Engineer: The target is the high-potential iron-sulfur protein from Chitinibacteraceae: MPTRRTFLLQTLPAASLAMVLARVVRAEDPLLAESDPDAIKLSYVADASKVDKARHPSYAAGQRCDTCELYNPPANSATGACSLIKGKQVAGAGWCDQYVP

The starting antibody Fv, numbered sequentially along each chain, is: VH: EVQLVESGGGLVQPGGSLRLSCAASGFTLGWFVMNWVRQAPGKGLEWVGEIGDDDDDDTTHYAESVKGRFTISRDDSKNSLYLQMNSLKTEDTAVYYCAREFTTYSPSGIPSIHYFPWGQGTTVTVSS VL: DIVMTQTPLSLSVTPGQPASISCKSSQSLLYGGVKTYLNWVLQKPGQSPQRLIYEASKRAKGVPDRFSGSGSGTDFTLKISRVEAEDVGVYYCMQSLESLTFGQGTKLEIK

This is the structural model for those sequences.
């Protein structure tokens, strides 16, 4: 899985098809479903207004993927990459329990 | 708010052992690479080692100066990181910090790397 | 290990004046032709380190715009456009291309 150590492998120097190429999340990638096992592990919801506050007392208004440091959207997009999720986008209006302010 | 709090420092004789703890709140340790960094009195910062996230099977790496003597571990049930220090030397005297490492991926596929938060530190003194 | 060398090791600045700190690495910190893994951190008196700059020139979240970073390859500079009293502390450059290594630190004091 991609970590700091993994990304040190270069993607350029050989025409080799090494399987260590860095993974890029693209605008065309599917949106993470709330039923996805990765979403369940993060308590991810696509709409932060629907967070179950009884189960997540640390949730506060204003916490959203698009205010999270782990979020990296394409310009002017309602969806974007999250560093904890591979191969899928998350909703900018979403939330998860690993929010980084 | 995310926080890291180190504990377990103290006075120990050369050759002794000590276990440091780093308790996390506001986030789950297993999602992130965690680092130990130390600072000897009046000196600069020195990296001690790291432990990978859950997807990395808790792979560890250490600075040469501590390899074979120090062991980093994580207890997910307590959301805590540990540094077991054995065969301590006077040169190991320092304030020990833990720090969370996280990455973000850009369209290039080459990540940005961040170190936040840092704990407040715990002091280890190794002296005769 | 990548060796990081800072100059100066100590700097005394009148409030409101600029400050400049140099950092040199023993090898290039550029990865993939795209990203430079050079960071600046600040340790204020009696505090733990705090992030300032990542990727040589990008300010971390919450860092005032009077801090700026520049440089590429092996030569890097941190600038403070107008030093304030709260800026006192020790500044470290740090590479994150491989196992972390730090410069010796630059202590900033107010005259």
């Amino acid at each position: 899985m991609p970590t700091r150590r993994t990304f040190l492998l270069q993607t350029l120097p050989a025409a080799s098809l090494a399987m260590v190429l860095a993974r890029v999340v693209r605008a065309e990638d599917p949106l993470l479903a709330e039923s996805d096992p990765d979403a369940i592990k993060l308590s991810y919801v696509a709409d932060a207004s629907k967070v179950d506050k009884a189960r997540h007392p640390s949730y506060a208004a204003g916490q959203r993927c698009d205010t999270c440091e782990l979020y990296n959207p394409p310009a002017n997009s309602a969806t974007g990459a999250c560093s904890l999720i591979k191969g899928k986008q998350v909703a900018g209006a979403g939330w998860c329990d690993q929010y980084v302010p | 708010e995310v926080q890291l709090v180190e504990s377990g420092g103290g006075l120990v004789q050369p050759g002794g052992s000590l276990r440091l703890s780093c308790a996390a709140s506001g986030f789950t340790l297993g999602w992130f690479v965690m680092n130990w960094v130390r600072q000897a009195p009046g000196k600069g910062l020195e990296w001690v080692g790291e432990i990978g996230d859950d997807d990395d099977d808790d792979t560890t790496h250490y600075a040469e100066s501590v390899k074979g003597r120090f062991t980093i571990s994580r207890d997910d049930s307590k959301n805590s990181l540990y540094l077991q220090m054995n065969s301590l030397k006077t040169e190991d005297t320092a304030v020990y910090y833990c720090a969370r490492e996280f990455t973000t991926y850009s369209p290039s596929g080459i990540p940005s790397i961040h170190y936040f938060p840092w704990g407040q530190g715990t002091t280890v003194t190794v002296s005769s | 290990d990548i060796v990081m060398t800072q100059t100066p090791l100590s700097l005394s600045v009148t409030p409101g004046q600029p400050a400049s700190i140099s950092c040199k690495s023993s090898q290039s910190l550029l990865y993939g032709g795209v990203k430079t893994y050079l960071n600046w951190v600040l340790q204020k008196p009696g505090q733990s380190p705090q992030r300032l700059i990542y990727e040589a020139s990008k300010r971390a979240k919450g860092v005032p715009d009077r801090f700026s970073g520049s440089g590429s390859g092996t030569d890097f500079t941190l600038k403070i456009s107008r030093v304030e009293a709260e800026d006192v502390g020790v500044y470290y450059c740090m590479q994150s291309l491989e196992s972390l290594t730090f410069g010796q630190g630059t202590k900033l004091e107010i005259k």

Analyst: All structures and binding outcomes here are computed predictions, not measurements.

Engineer: What happens with I to E at VH position 113 plus Y to E at VH position 115?

Analyst: Predicted binding is sharply reduced. In the parent, VH I113 rests against target R4, which VH Y115 grazes. The mutant cannot be placed reliably. Glutamate could pair with arginine, but losing two bulky side chains and adding two charges may cost more.

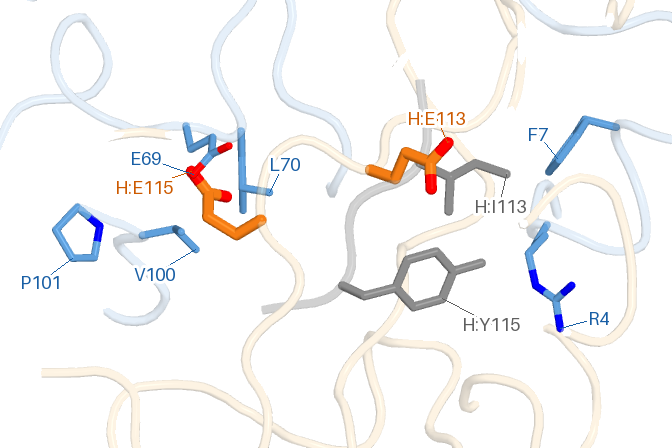
VH I113 and Y115 to E, overlaid on the parent's pose near target R4, with old side chains gray, new ones orange and target residues blue. Dashes in these pictures mark polar contacts in a single prediction; the discussion ignores those that don't recur across predictions.

Engineer: And W to D at VH position 31, with K to S at VL position 61?

Analyst: This ranks far worse, with no dependable pose. VH W31 ordinarily covers target K41, L42, L84 and Q98, while VL K61 hydrogen-bonds to the backbone of target T67 and P101. Both replacements are much smaller, and this pair alone cannot separate their effects.

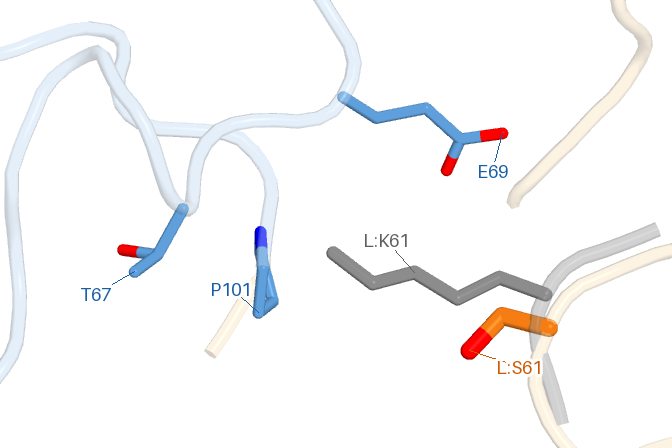
VL K61 to S, overlaid on the parent's pose beside target T67, E69 and P101.

Engineer: What about F to A at VH position 27?

Analyst: Predicted binding is essentially unchanged. Either residue only brushes target Q98, so the ring appears dispensable.

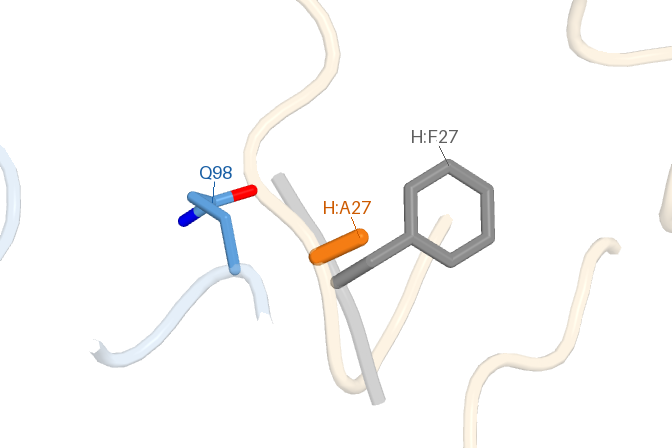
VH F27 to A, with target Q98.

Engineer: How does T to D at VH position 28 fare alongside W to D at VH position 31?

Analyst: It ranks far worse and has no trustworthy pose. The parent's VH T28 hydrogen-bonds to target Q98. Both mutants with VH D31 fare badly, suggesting that a small acid suits the leucine-containing patch poorly, though neither isolates that substitution.

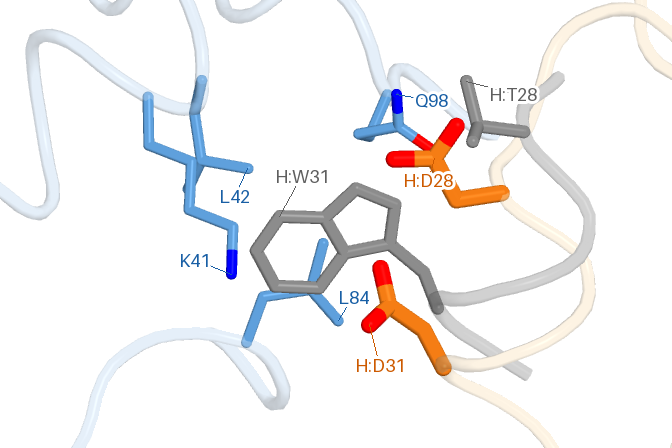
VH T28 and W31 to D, with target K41, L42, L84 and Q98.

Engineer: And L to Y at VL position 97?

Analyst: It ranks about level, so the parent stays. Leucine grazes target L8, whereas tyrosine finds no steady partner. The pose shifts and VH Y105 meets target R23, without net benefit.

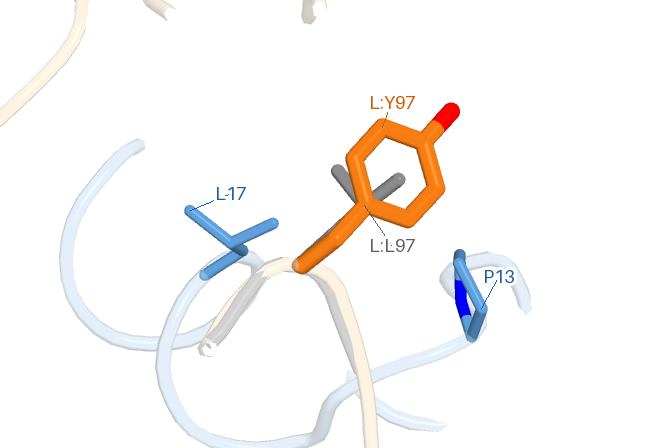
VL L97 to Y, with the parent overlaid on the new pose and target P13 and L17.

Engineer: What does K to R at VL position 61 do?

Analyst: Predicted binding is improved, and this becomes the parent. Arginine keeps the hydrogen bond to target T67's backbone and the packing against P101, drops the bond to P101, and adds packing against E69. Its broad, positive end may suit that acidic neighbor.

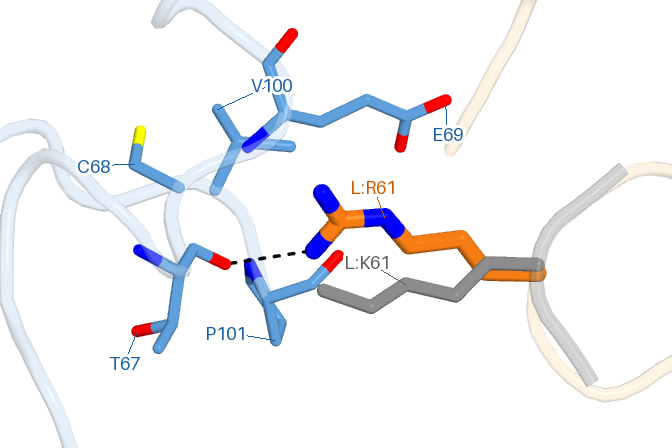
VL K61 to R, with target T67, E69 and P101.

Engineer: And I to Y at VH position 113?

Analyst: The mutant ranks better and is carried forward. Tyrosine still lies against target R4, now joined by VL L100. However, VH D55 loses its salt bridge to target K86, and VH D56 its packing against target T3. A snugger fit around R4 may outweigh those losses in this pose.

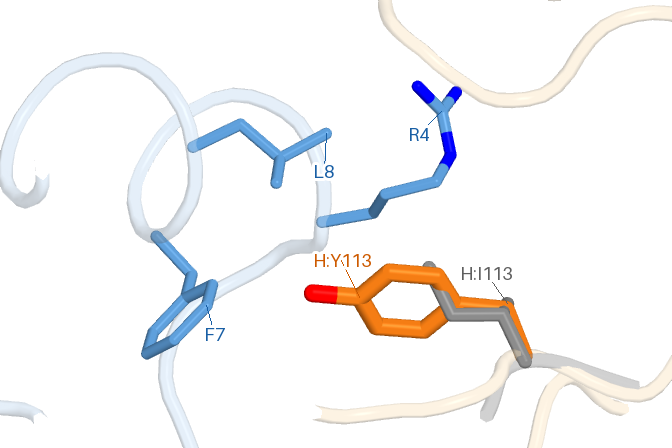
VH I113 to Y, with target R4, F7 and L8.

Engineer: What about D to Y at VH position 56?

Analyst: Predicted binding is about unchanged. Aspartate touches target P2 and hydrogen-bonds to the T3 backbone; tyrosine lies against target M1 and P2. VH Y105 also loses its bond to target N72, and VL L100 its contact with target R4, so gains and losses may cancel.

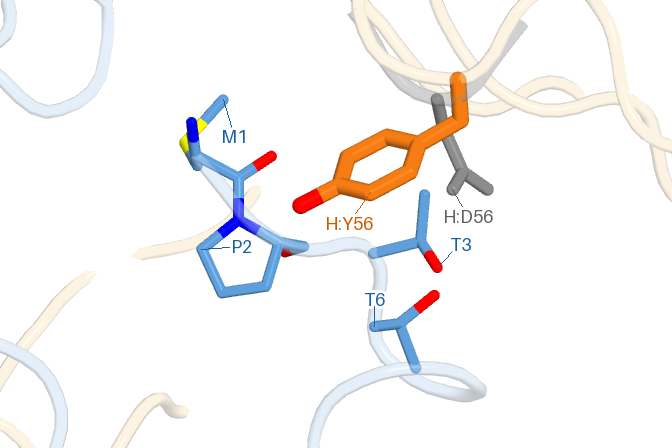
VH D56 to Y, with target M1, P2 and T3.

Engineer: And R to K at VH position 100?

Analyst: The ranking hardly moves. Both side chains are positive, and both merely skim target V100.

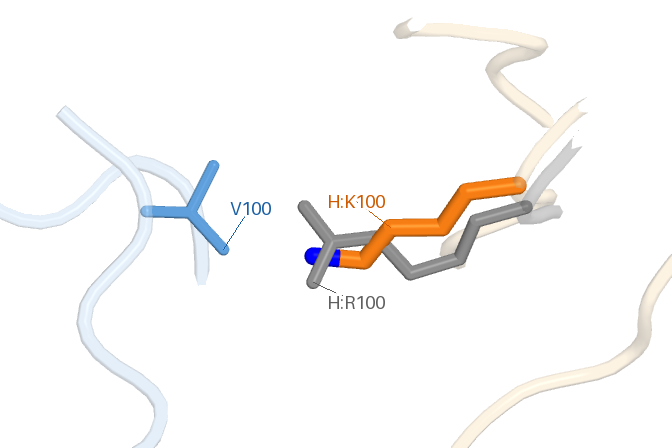
VH R100 to K, with target V100.

Engineer: What comes of D to W at VH position 54 with Y to H at VH position 113?

Analyst: Predicted binding is improved, and both substitutions enter the parent. VH D54 has no steady partner, but tryptophan settles against target L84 and K86, while histidine gives up tyrosine's contact with target R4. The pose shifts, and VH D55 forms salt bridges with target R23 and K86. VH D56, H61 and T104 lose their packing against target P2, R5 and E69, respectively. A large ring plausibly suits leucine and lysine's hydrocarbon stem, but neither substitution can take sole credit.

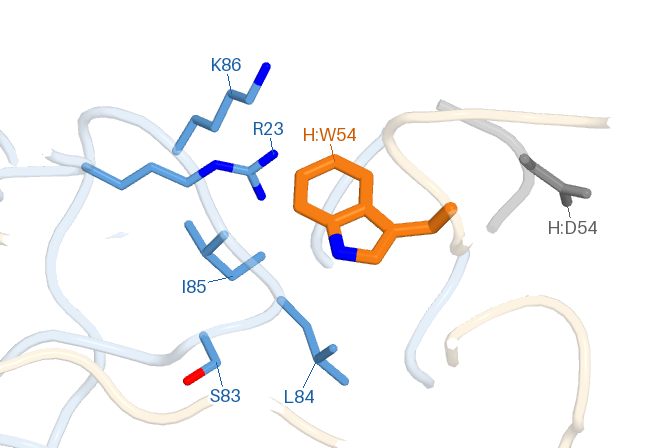
VH D54 to W, with target R23, L84 and K86.

Engineer: And R to P at VH position 100, plus L to I at VL position 97?

Analyst: Predicted binding is greatly reduced, and no reliable pose emerges. In the parent, VH R100 only grazes target V100 and VL L97 has no steady contact, so contacts do not explain this. Proline might distort the CDR-H3 loop, though its effect is not isolated.

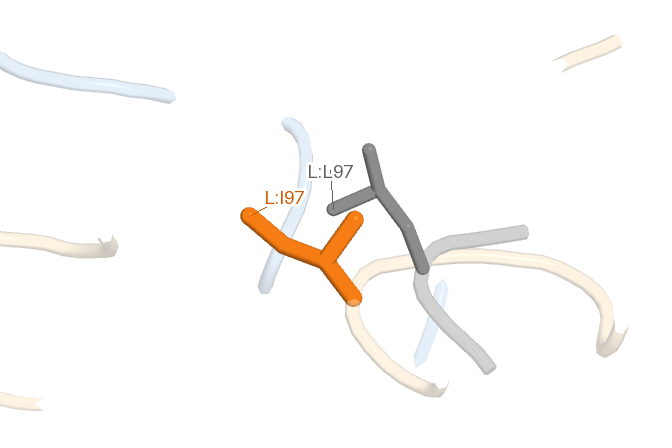
VL L97 to I, with no target residue close enough to show.

Engineer: How about E to F at VL position 98?

Analyst: It ranks about the same. Glutamate has no steady partner, while phenylalanine reaches target T6 and Q10, and VL S99 gains a hydrogen bond to target M1's backbone. The extra contacts bring no clear advantage.

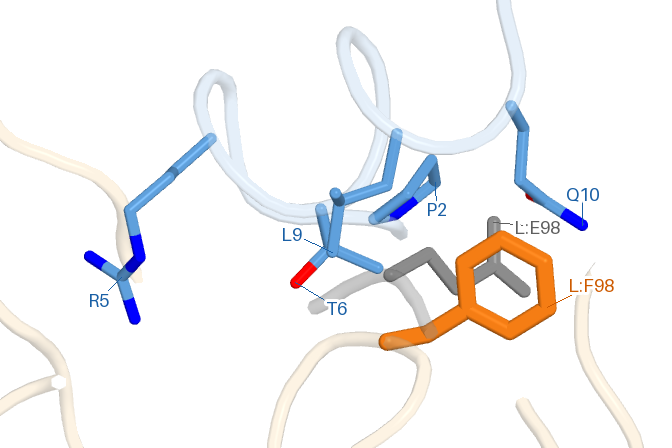
VL E98 to F, with target T6 and Q10.

Engineer: And Y to N at VL position 31?

Analyst: Predicted binding is effectively unchanged. Packing against target L8 gives way to a hydrogen bond with target F7's backbone, apparently an even trade.

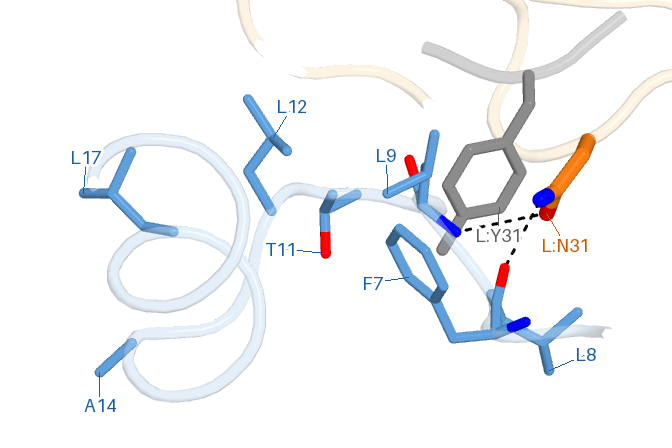
VL Y31 to N, with target F7 and L8.

Engineer: What about D to I at VH position 56 with G to I at VL position 32?

Analyst: The pair ranks level with the parent. VH position 56 goes from brushing target M1 to resting against target R4, while VL position 32 has no steady contact either way.

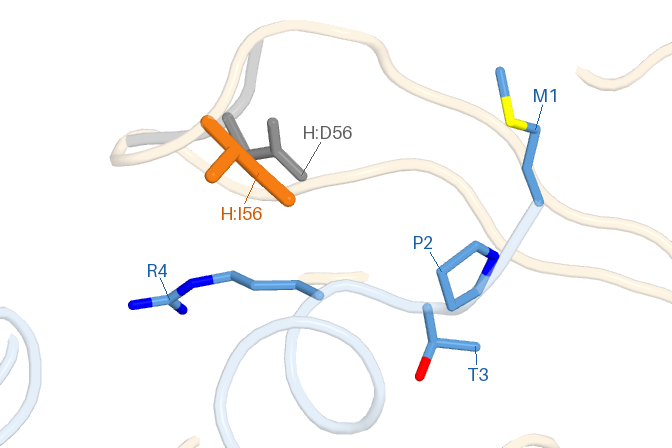
VH D56 to I, with target M1 and R4.

Engineer: And R to S at VL position 61?

Analyst: Predicted binding is roughly unchanged, so arginine stays. Serine loses the hydrogen bonds to target T67 and P101 and scarcely reaches E69 or P101, while VH W54 gains a bond to target S83's backbone. Arginine thus seems dispensable in this parent. That also hints that VH D31 drives the earlier drop seen alongside VL S61, although the parents differ.

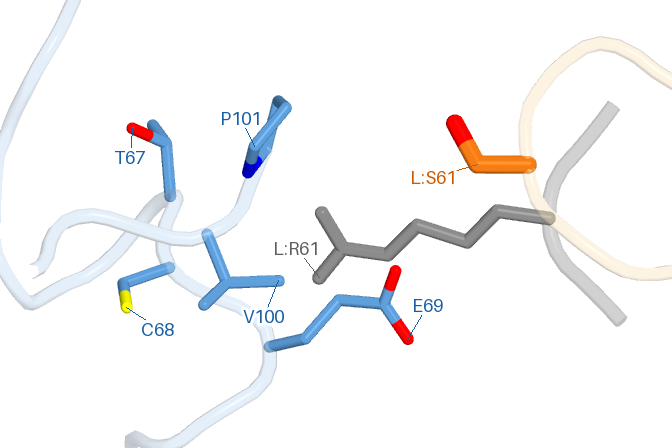
VL R61 to S, with target T67, E69 and P101.

Engineer: Which design ranks best overall?

Analyst: The one carrying VH W54, VH H113 and VL R61. It ranks far better than the start, with moderate confidence in its predicted interface: VH: EVQLVESGGGLVQPGGSLRLSCAASGFTLGWFVMNWVRQAPGKGLEWVGEIGDWDDDDTTHYAESVKGRFTISRDDSKNSLYLQMNSLKTEDTAVYYCAREFTTYSPSGIPSHHYFPWGQGTTVTVSS VL: DIVMTQTPLSLSVTPGQPASISCKSSQSLLYGGVKTYLNWVLQKPGQSPQRLIYEASKRARGVPDRFSGSGSGTDFTLKISRVEAEDVGVYYCMQSLESLTFGQGTKLEIK

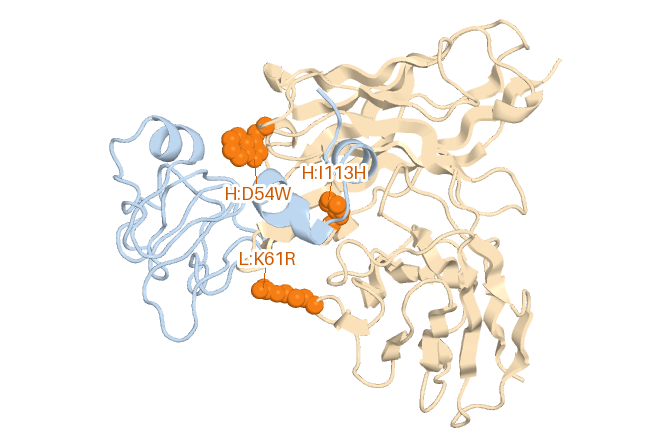
The final complex, with the target pale blue, the binder pale orange and side chains differing from the start as orange spheres.

Engineer: What does this target want from a binder?

Analyst: The predictions favor aromatic side chains over its leucines: VH W31 on target L42 and L84, VH W54 on target L84 and K86, and VH F32 and F102 on target L70. Complementary charges surround them, with VH D55 meeting target R23 and K86, VH E50 and E101 meeting target R5, and VL R51 meeting target E69. VH T28, T103 and Y105 add hydrogen bonds to target Q98, S83 and N72, respectively. Many of these positions are never varied, so their roles rest on modelled contacts alone.

At VL position 61, arginine ranks above lysine, though serine serves about equally in the final design. VH positions 27 and 56 and VL positions 31 and 98 tolerate the substitutions tried. The changes to avoid, each seen only in double mutants, are acids at VH positions 28, 31, 113 and 115, and proline at VH position 100.